# Substitutions in a minibinder against SsrA-binding protein

An isoleucine on a glutamate-rich strand marked the site on bacterial SsrA-binding protein, the partner of tmRNA in rescuing stalled ribosomes. The binder was a 64-residue minibinder.

Target sequence: MKSISENREARHLYEILETYECGIELKGTEVKSVRAGKVNLRDGFARFKNGELYLLNVHISPHETASTYFNHDPRRSRRLLMHRAELRKLVGKVNQKGLSLVPLKMYFKGDWVKVLIGLGQGKKLHDKRQTLKERQEKREMERAVKHQD

Starting binder sequence: PPLRAADYTPEILAKWSPERQSALLKRLVRQGKKEYRIIAVNLIFALLDKGVDDVPSFTPNDDQ

Predicted starting complex, target first:
Amino acid sequence: MKSISENREARHLYEILETYECGIELKGTEVKSVRAGKVNLRDGFARFKNGELYLLNVHISPHETASTYFNHDPRRSRRLLMHRAELRKLVGKVNQKGLSLVPLKMYFKGDWVKVLIGLGQGKKLHDKRQTLKERQEKREMERAVKHQD
Amino acid sequence: PPLRAADYTPEILAKWSPERQSALLKRLVRQGKKEYRIIAVNLIFALLDKGVDDVPSFTPNDDQ
């Protein structure tokens, strides 16, 4: 697997409950930028539209040598590719209150571009700070106990 | 006996080999139990951080 882009902030903003590996439909002008890692997932999200899943608001830089008319819109919606059975299950889950679909990582799997989508529940800022503090305190306590053993 | 999330933290799993991480994740995917969501996601992130090429999706049985 070769990493193209990661959305590590999403791991802090959401409690991820499930993950889905998807293909993604790209325009020819996007391919070079994707291979160069010129992809920003940070503000991205996925939505259902007419029974298909789309990745929205992900920035893929314009092709440097293509004209404006042949180039892509950097933030255009892009179709995500997955099995129908998985799509059907996901539709039912995403209609539940408070759940979002967010891109976690884009990467190569062989010659194919894949996007890992997380089904997550948003965290409040206060809860996020408390969770991080609790993790640090637990790590410090565990280190102390280990050394006494 | 059921697996506990406290025994499979990101810190603990980071010390495992990718082969061990993948083997447990595949087992949890086969079982499909929602109670293992935290462990499965921790394994997925640990595998992604090591650059593993083939990481299965975790889509537990839906009984919500």

All structures and outcomes were computed, not measured. Each trial was made from the best design so far, called the reference, and compared with it.

Trial 1. V41S and D49E in the binder's third helix were combined with S57L in the following loop. The starting design had no reliable pose, so the original contacts were unknown. Predicted binding improved greatly, and this variant became the reference. S41 lay against target E15 and I16 and hydrogen-bonded to the I16 backbone. E49 formed salt bridges with target R8 and R11, while L57 rested on target T19, Y20 and E21. A hydroxyl for the strand backbone, a longer acid for the arginines and added nonpolar surface could each have helped.

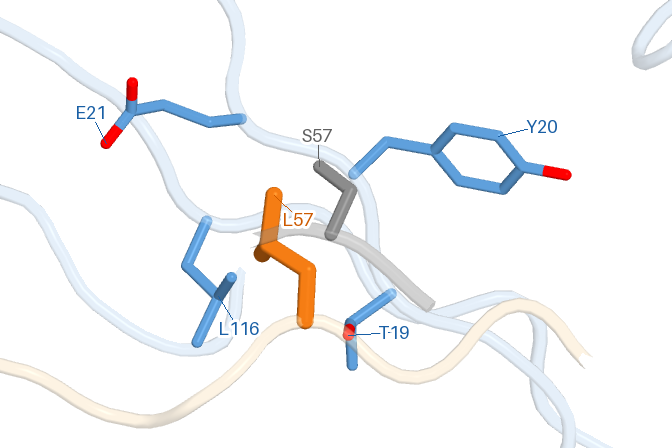
S57L beside target T19, Y20 and E21, with the old side chain gray, the new one orange and target residues blue. Here and below, any dashes link polar atoms that lie close in one sampled model; some don't hold up in repeat predictions, and the text doesn't count them.

Trial 2. F45R replaced a third-helix ring that contacted target A10, R11 and I16, and L57S removed the leucine lying on target T19, Y20 and E21. The pair was predicted to destabilize the complex severely. No dependable pose remained, plausibly because two nonpolar contacts had been exchanged for polar groups at once.

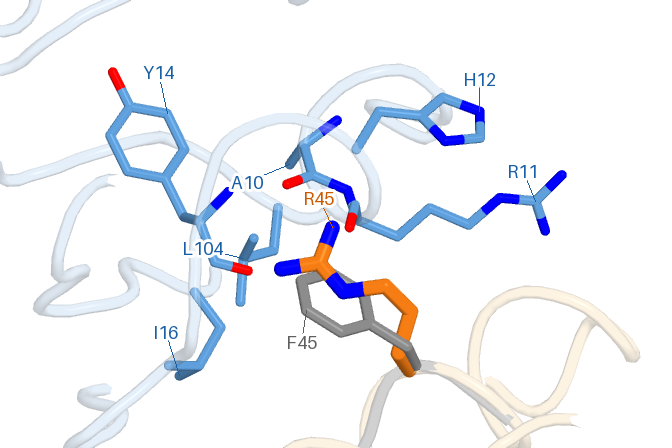
F45R overlaid on the earlier pose, near target A10, R11 and I16.

Trial 3. V52M changed a loop residue that made a backbone hydrogen bond with target K105. The substitution was modelled as affinity-reducing. M52 kept that bond, so the contacts did not explain the loss.

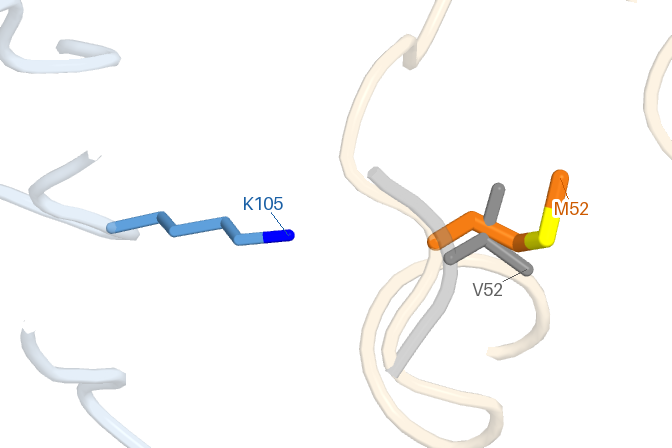
V52M beside target K105.

Trial 4. F45Y added a hydroxyl to the ring on target A10, R11 and I16, while T59K and P60G altered loop residues touching target Y20 and E18, respectively. Predicted affinity fell far below that of the reference. Y45 kept its packing and hydrogen-bonded to the backbone of target A10 and Y14, and K59 contacted target E18 and Y20 and paired with E86. However, G60 only grazed the target, and binder R37 lost its salt bridge to target E18. A loop loosened by glycine may have outweighed the new polar contacts.

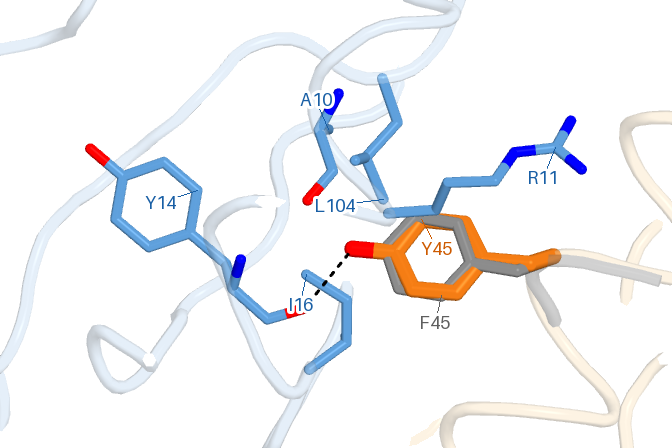
F45Y among target A10, R11, Y14 and I16.

Trial 5. R37I removed a third-helix arginine that lay on target L17 and paired with E18. It came with D53E and P60H, at loop positions touching target M1 and E18, respectively. The set was expected to weaken binding greatly. I37 contacted target E15, E53 scarcely reached M1, and H60 stayed on E18, adding a backbone hydrogen bond. Other contacts shifted, and the bond between binder V52 and target K105 disappeared. Losing the salt bridge or the proline could have been responsible.

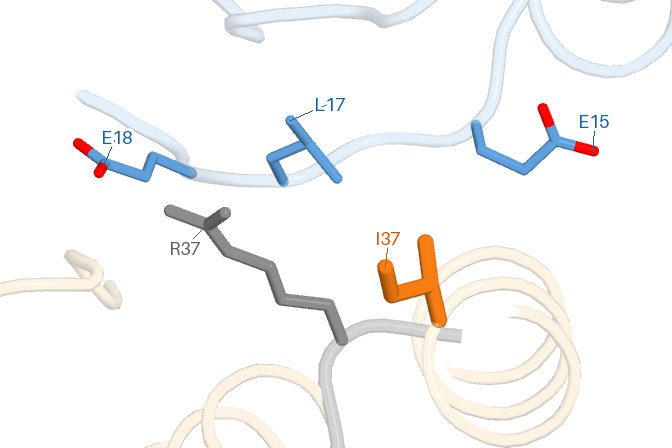
R37I near target E15, L17 and E18.

Trial 6. R37K changed the basic residue on target L17 and E18, and V52I enlarged the residue bonded to target K105. Computed binding deteriorated sharply. K37 still touched L17 but no longer paired with E18, whereas I52 kept its backbone bond. Binder D53 gained contact with target K2 and a salt bridge to K105. Lysine may have lacked arginine's reach, although a cost from I52 could not be excluded.

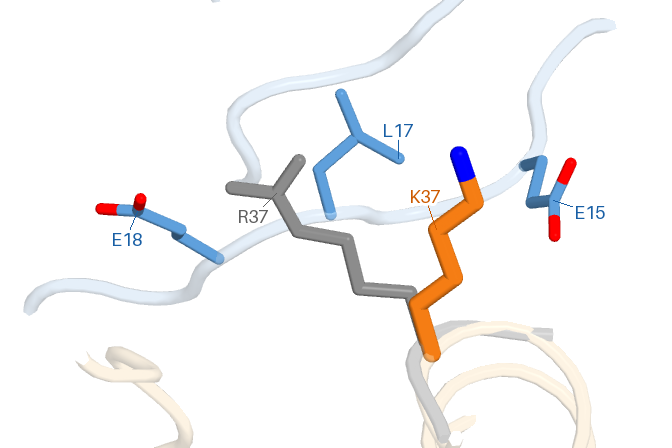
R37K near target E15, L17 and E18.

Trial 7. F45N replaced the ring on target A10, R11 and I16, and E49V removed the acid paired with target R8 and R11. The modelled complex was strongly destabilized, and the binder could not be placed reliably. The likely cause was the joint loss of packing and charge pairing around target R11.

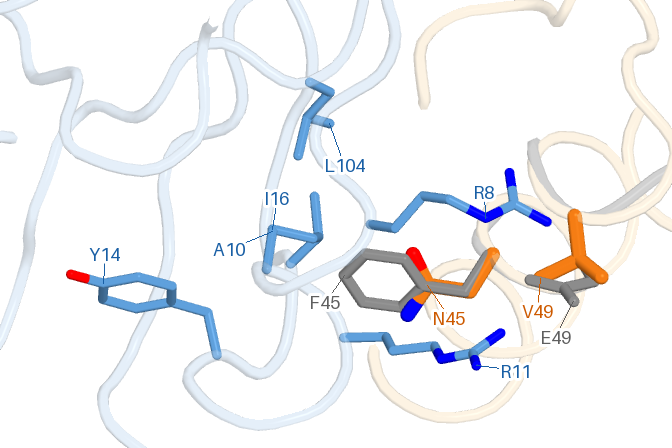
F45N and E49V overlaid on the earlier pose, near target R8, R11 and I16.

Trial 8. F45V shrank the side chain on target A10, R11 and I16. It was joined by V52I, at the backbone bond to target K105, and P56I, at a loop proline that only brushed target T19. The combination was predicted to be strongly affinity-reducing and gave no clear pose. Valine may have been too short to replace the ring, though the loop substitutions could also have contributed.

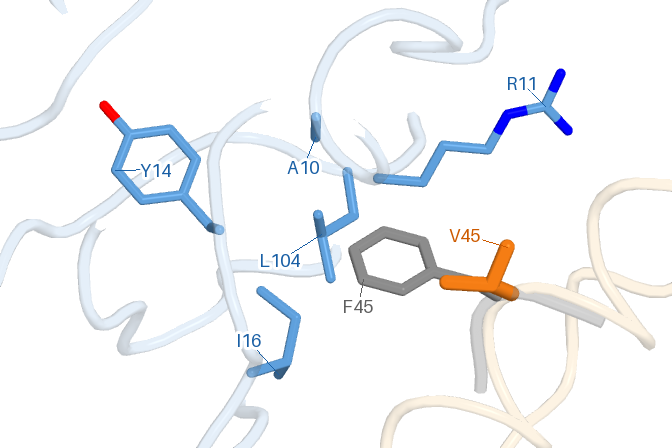
F45V overlaid on the earlier pose, near target A10, R11 and I16.

Trial 9. S41D replaced the serine bonded to the backbone of target I16, and F45R replaced the ring on target A10, R11 and I16. Predicted affinity was greatly diminished, and the binding position became uncertain. Both new charges may have been mismatched, with aspartate close to target E15 and arginine close to target R11.

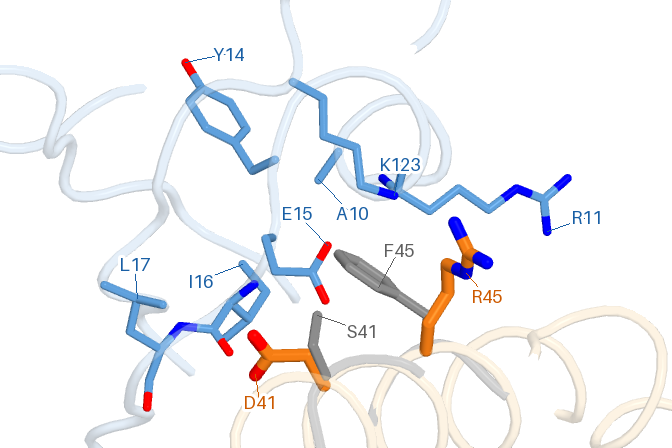
F45R and S41D overlaid on the earlier pose, near target R11, E15 and I16.

Trial 10. F45L put an aliphatic side chain in place of the ring on target A10, R11 and I16, and P60A removed the proline on target E18. Binding was expected to be much weaker, and no trustworthy pose emerged. Nonpolar character alone may have been insufficient at one or both positions.

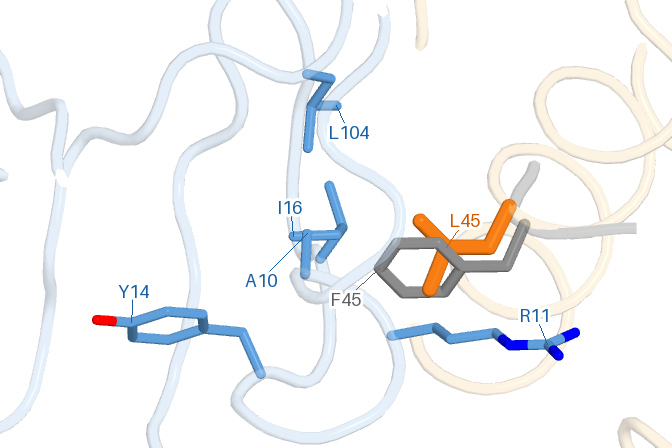
F45L near target A10, R11 and I16.

Trial 11. P60A was made alone, again replacing the proline on target E18. Predicted binding deteriorated greatly. A60 made only marginal contact with target E18 and K93, suggesting that proline supplied useful packing or loop rigidity. Because a pose survived here, F45L probably contributed to its loss in trial 10.

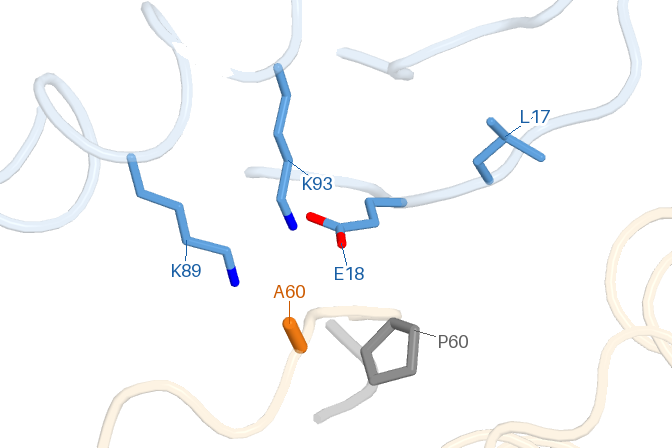
P60A near target E18 and K93.

Trial 12. L48I moved the branch point of a third-helix side chain that rested on target L104 and K105. The substitution was predicted to stabilize the complex and was carried into the reference. I48 lay against target E6 and L104. Binder E49 gained a backbone hydrogen bond with target R8, and binder V55 came to rest on target L116. The altered shape may have seated the helix end and adjoining loop more closely.

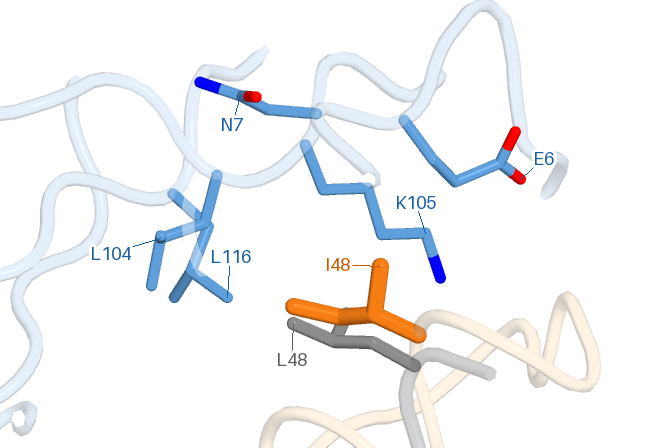
L48I among target E6, L104 and K105.

Trial 13. S41L removed the hydroxyl bonded to target I16, while V55M and T59R lengthened loop residues touching target L116 and Y20, respectively. The set was modelled as strongly affinity-reducing, with no reliable placement. Leucine could not make serine's side-chain hydrogen bond and may have crowded the strand, but its effect was not isolated.

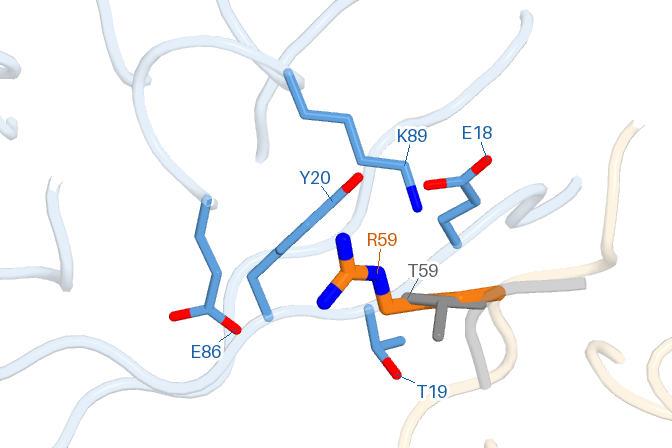
T59R overlaid on the earlier pose, near target E18, Y20 and E86.

Trial 14. V55T exchanged a methyl group for a hydroxyl in the loop residue resting on target L116. Predicted affinity was diminished relative to the reference. T55 only skimmed target K105 and L116. Since valine and threonine are similar in shape, the added polarity probably suited the target leucine poorly.

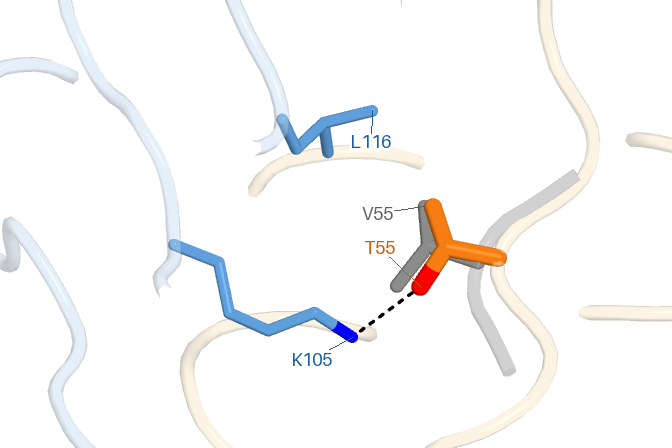
V55T beside target K105 and L116.

Trial 15. S41D, F45I and E49V changed one face of the third helix. The serine had bonded to target I16, the ring had covered A10, R11 and I16, and the glutamate had paired with R8 and R11. Binding was expected to weaken greatly. No credible pose was found, probably because hydrogen bonding, aromatic packing and charge pairing were disturbed together.

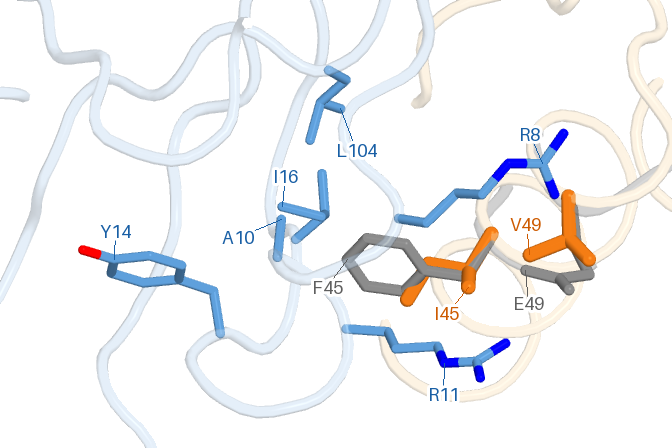
F45I and E49V overlaid on the earlier pose, near target R8, R11 and I16.

Trial 16. P60R replaced the proline on target E18 with a positively charged residue. Computed binding deteriorated sharply. R60 still touched E18 but formed no salt bridge. Some packing was gained along target E15, I16 and E18, but backbone hydrogen bonds were lost between binder E49 and target R8 and between binder D53 and target K105. Together with P60A, this suggested that proline's restraint of the loop mattered more than a complementary charge.

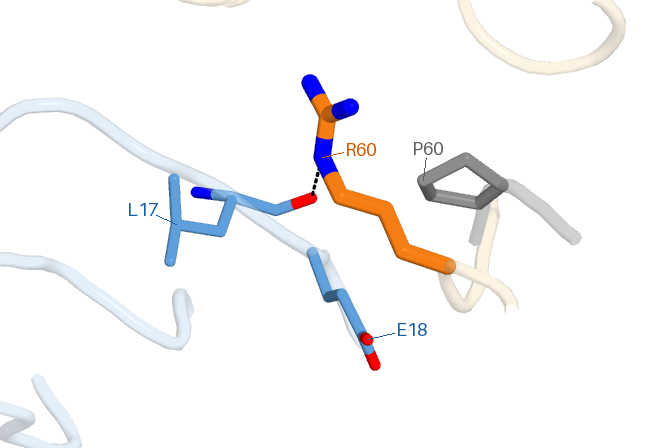
P60R beside target L17 and E18.

Trial 17. I38V shortened a third-helix residue that scarcely reached target E15, F45Q replaced the ring on target A10, R11 and I16, and D54N neutralized a loop residue on target M1. The predicted complex was severely destabilized and had no well-defined pose. Loss of the ring was a plausible cause, although the other substitutions were not tested separately.

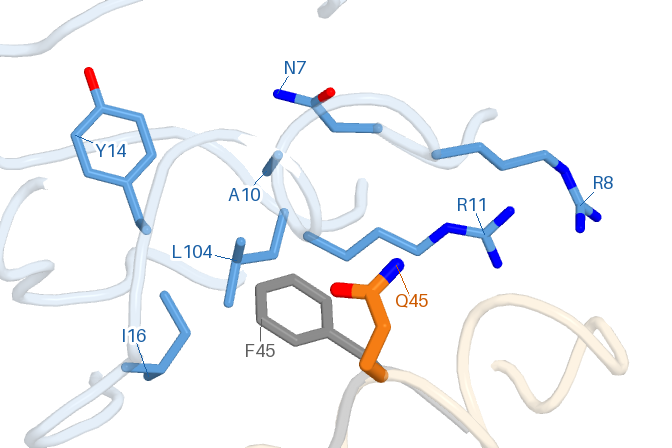
F45Q overlaid on the earlier pose, near target A10, R11 and I16.

Trial 18. I38K replaced the isoleucine that grazed target E15, and D53A replaced a loop aspartate that touched target M1 and made a backbone hydrogen bond with K105. The pair was predicted to be affinity-enhancing, and both substitutions entered the reference. K38 formed a salt bridge with target E15, A53 fitted against target M1, K2 and S3, and binder V55 gained contact with target K105. The benefit could have come from the new charge pair, a closer fit at the target's N terminus, or both.

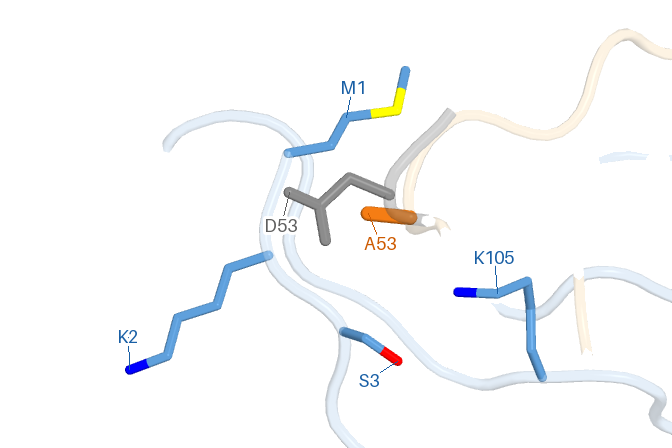
D53A among target M1, K2, S3 and K105.

Trial 19. K38H replaced the lysine paired with target E15, S41V removed the hydroxyl bonded to target I16, and A53W enlarged the residue against target M1, K2 and S3. Predicted affinity fell far below that of the reference, and the binder could not be positioned with confidence. A lost salt bridge, a lost hydrogen bond and crowding by tryptophan were all possible causes.

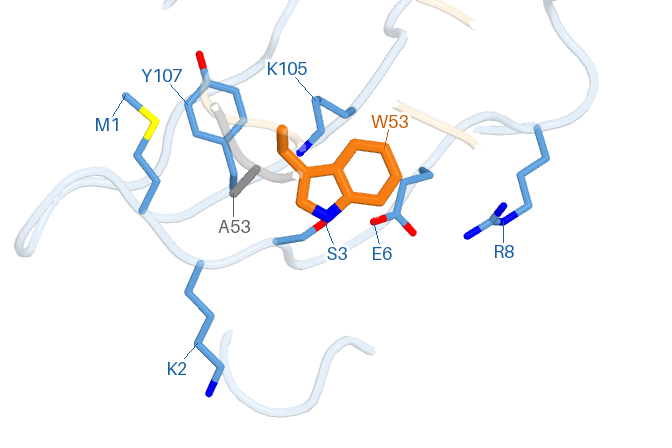
A53W overlaid on the earlier pose, near target M1, K2 and S3.

The best design came from trial 18 and carried I38K, V41S, L48I, D49E, D53A and S57L. It had a confidently modelled interface and was predicted to bind far better than the starting design.

Final binder sequence: PPLRAADYTPEILAKWSPERQSALLKRLVRQGKKEYRKIASNLIFALIEKGVADVPLFTPNDDQ

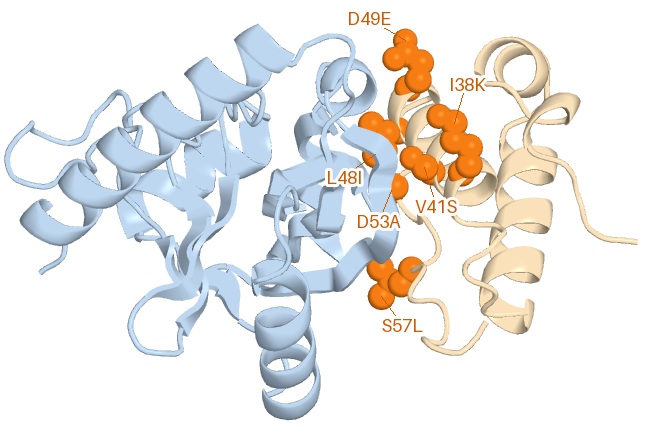
The final complex, with the target pale blue, the binder pale orange and side chains that differ from the start as orange spheres.

Overall, the predictions favored a helix that matched the target's charges on either side of a nonpolar patch. Binder R37 and K38 met target E18 and E15, while binder E49 met target R8 and R11. Between them, the preferred binder residues were a small hydrogen-bonding serine at 41 for the target I16 backbone, phenylalanine at 45 for target A10, R11 and I16, and isoleucine at 48 for target E6 and L104. In the binder loop, the predictions favored a small alanine at 53 against the target's N terminus, valines at 52 and 55 near target K105 and L116, leucine at 57 along target T19 to E21, and proline at 60 on target E18. Binder F58, which was never varied, bonded backbone to backbone with target T19.

Single substitutions argued against methionine at binder position 52, a polar threonine at 55 and replacement of P60. Every variant that replaced binder R37, S41, F45, E49 or L57 also had much weaker predicted binding, although each carried other changes. Extra hydrogen bonds or salt bridges elsewhere did not rescue the variants that gave up these residues.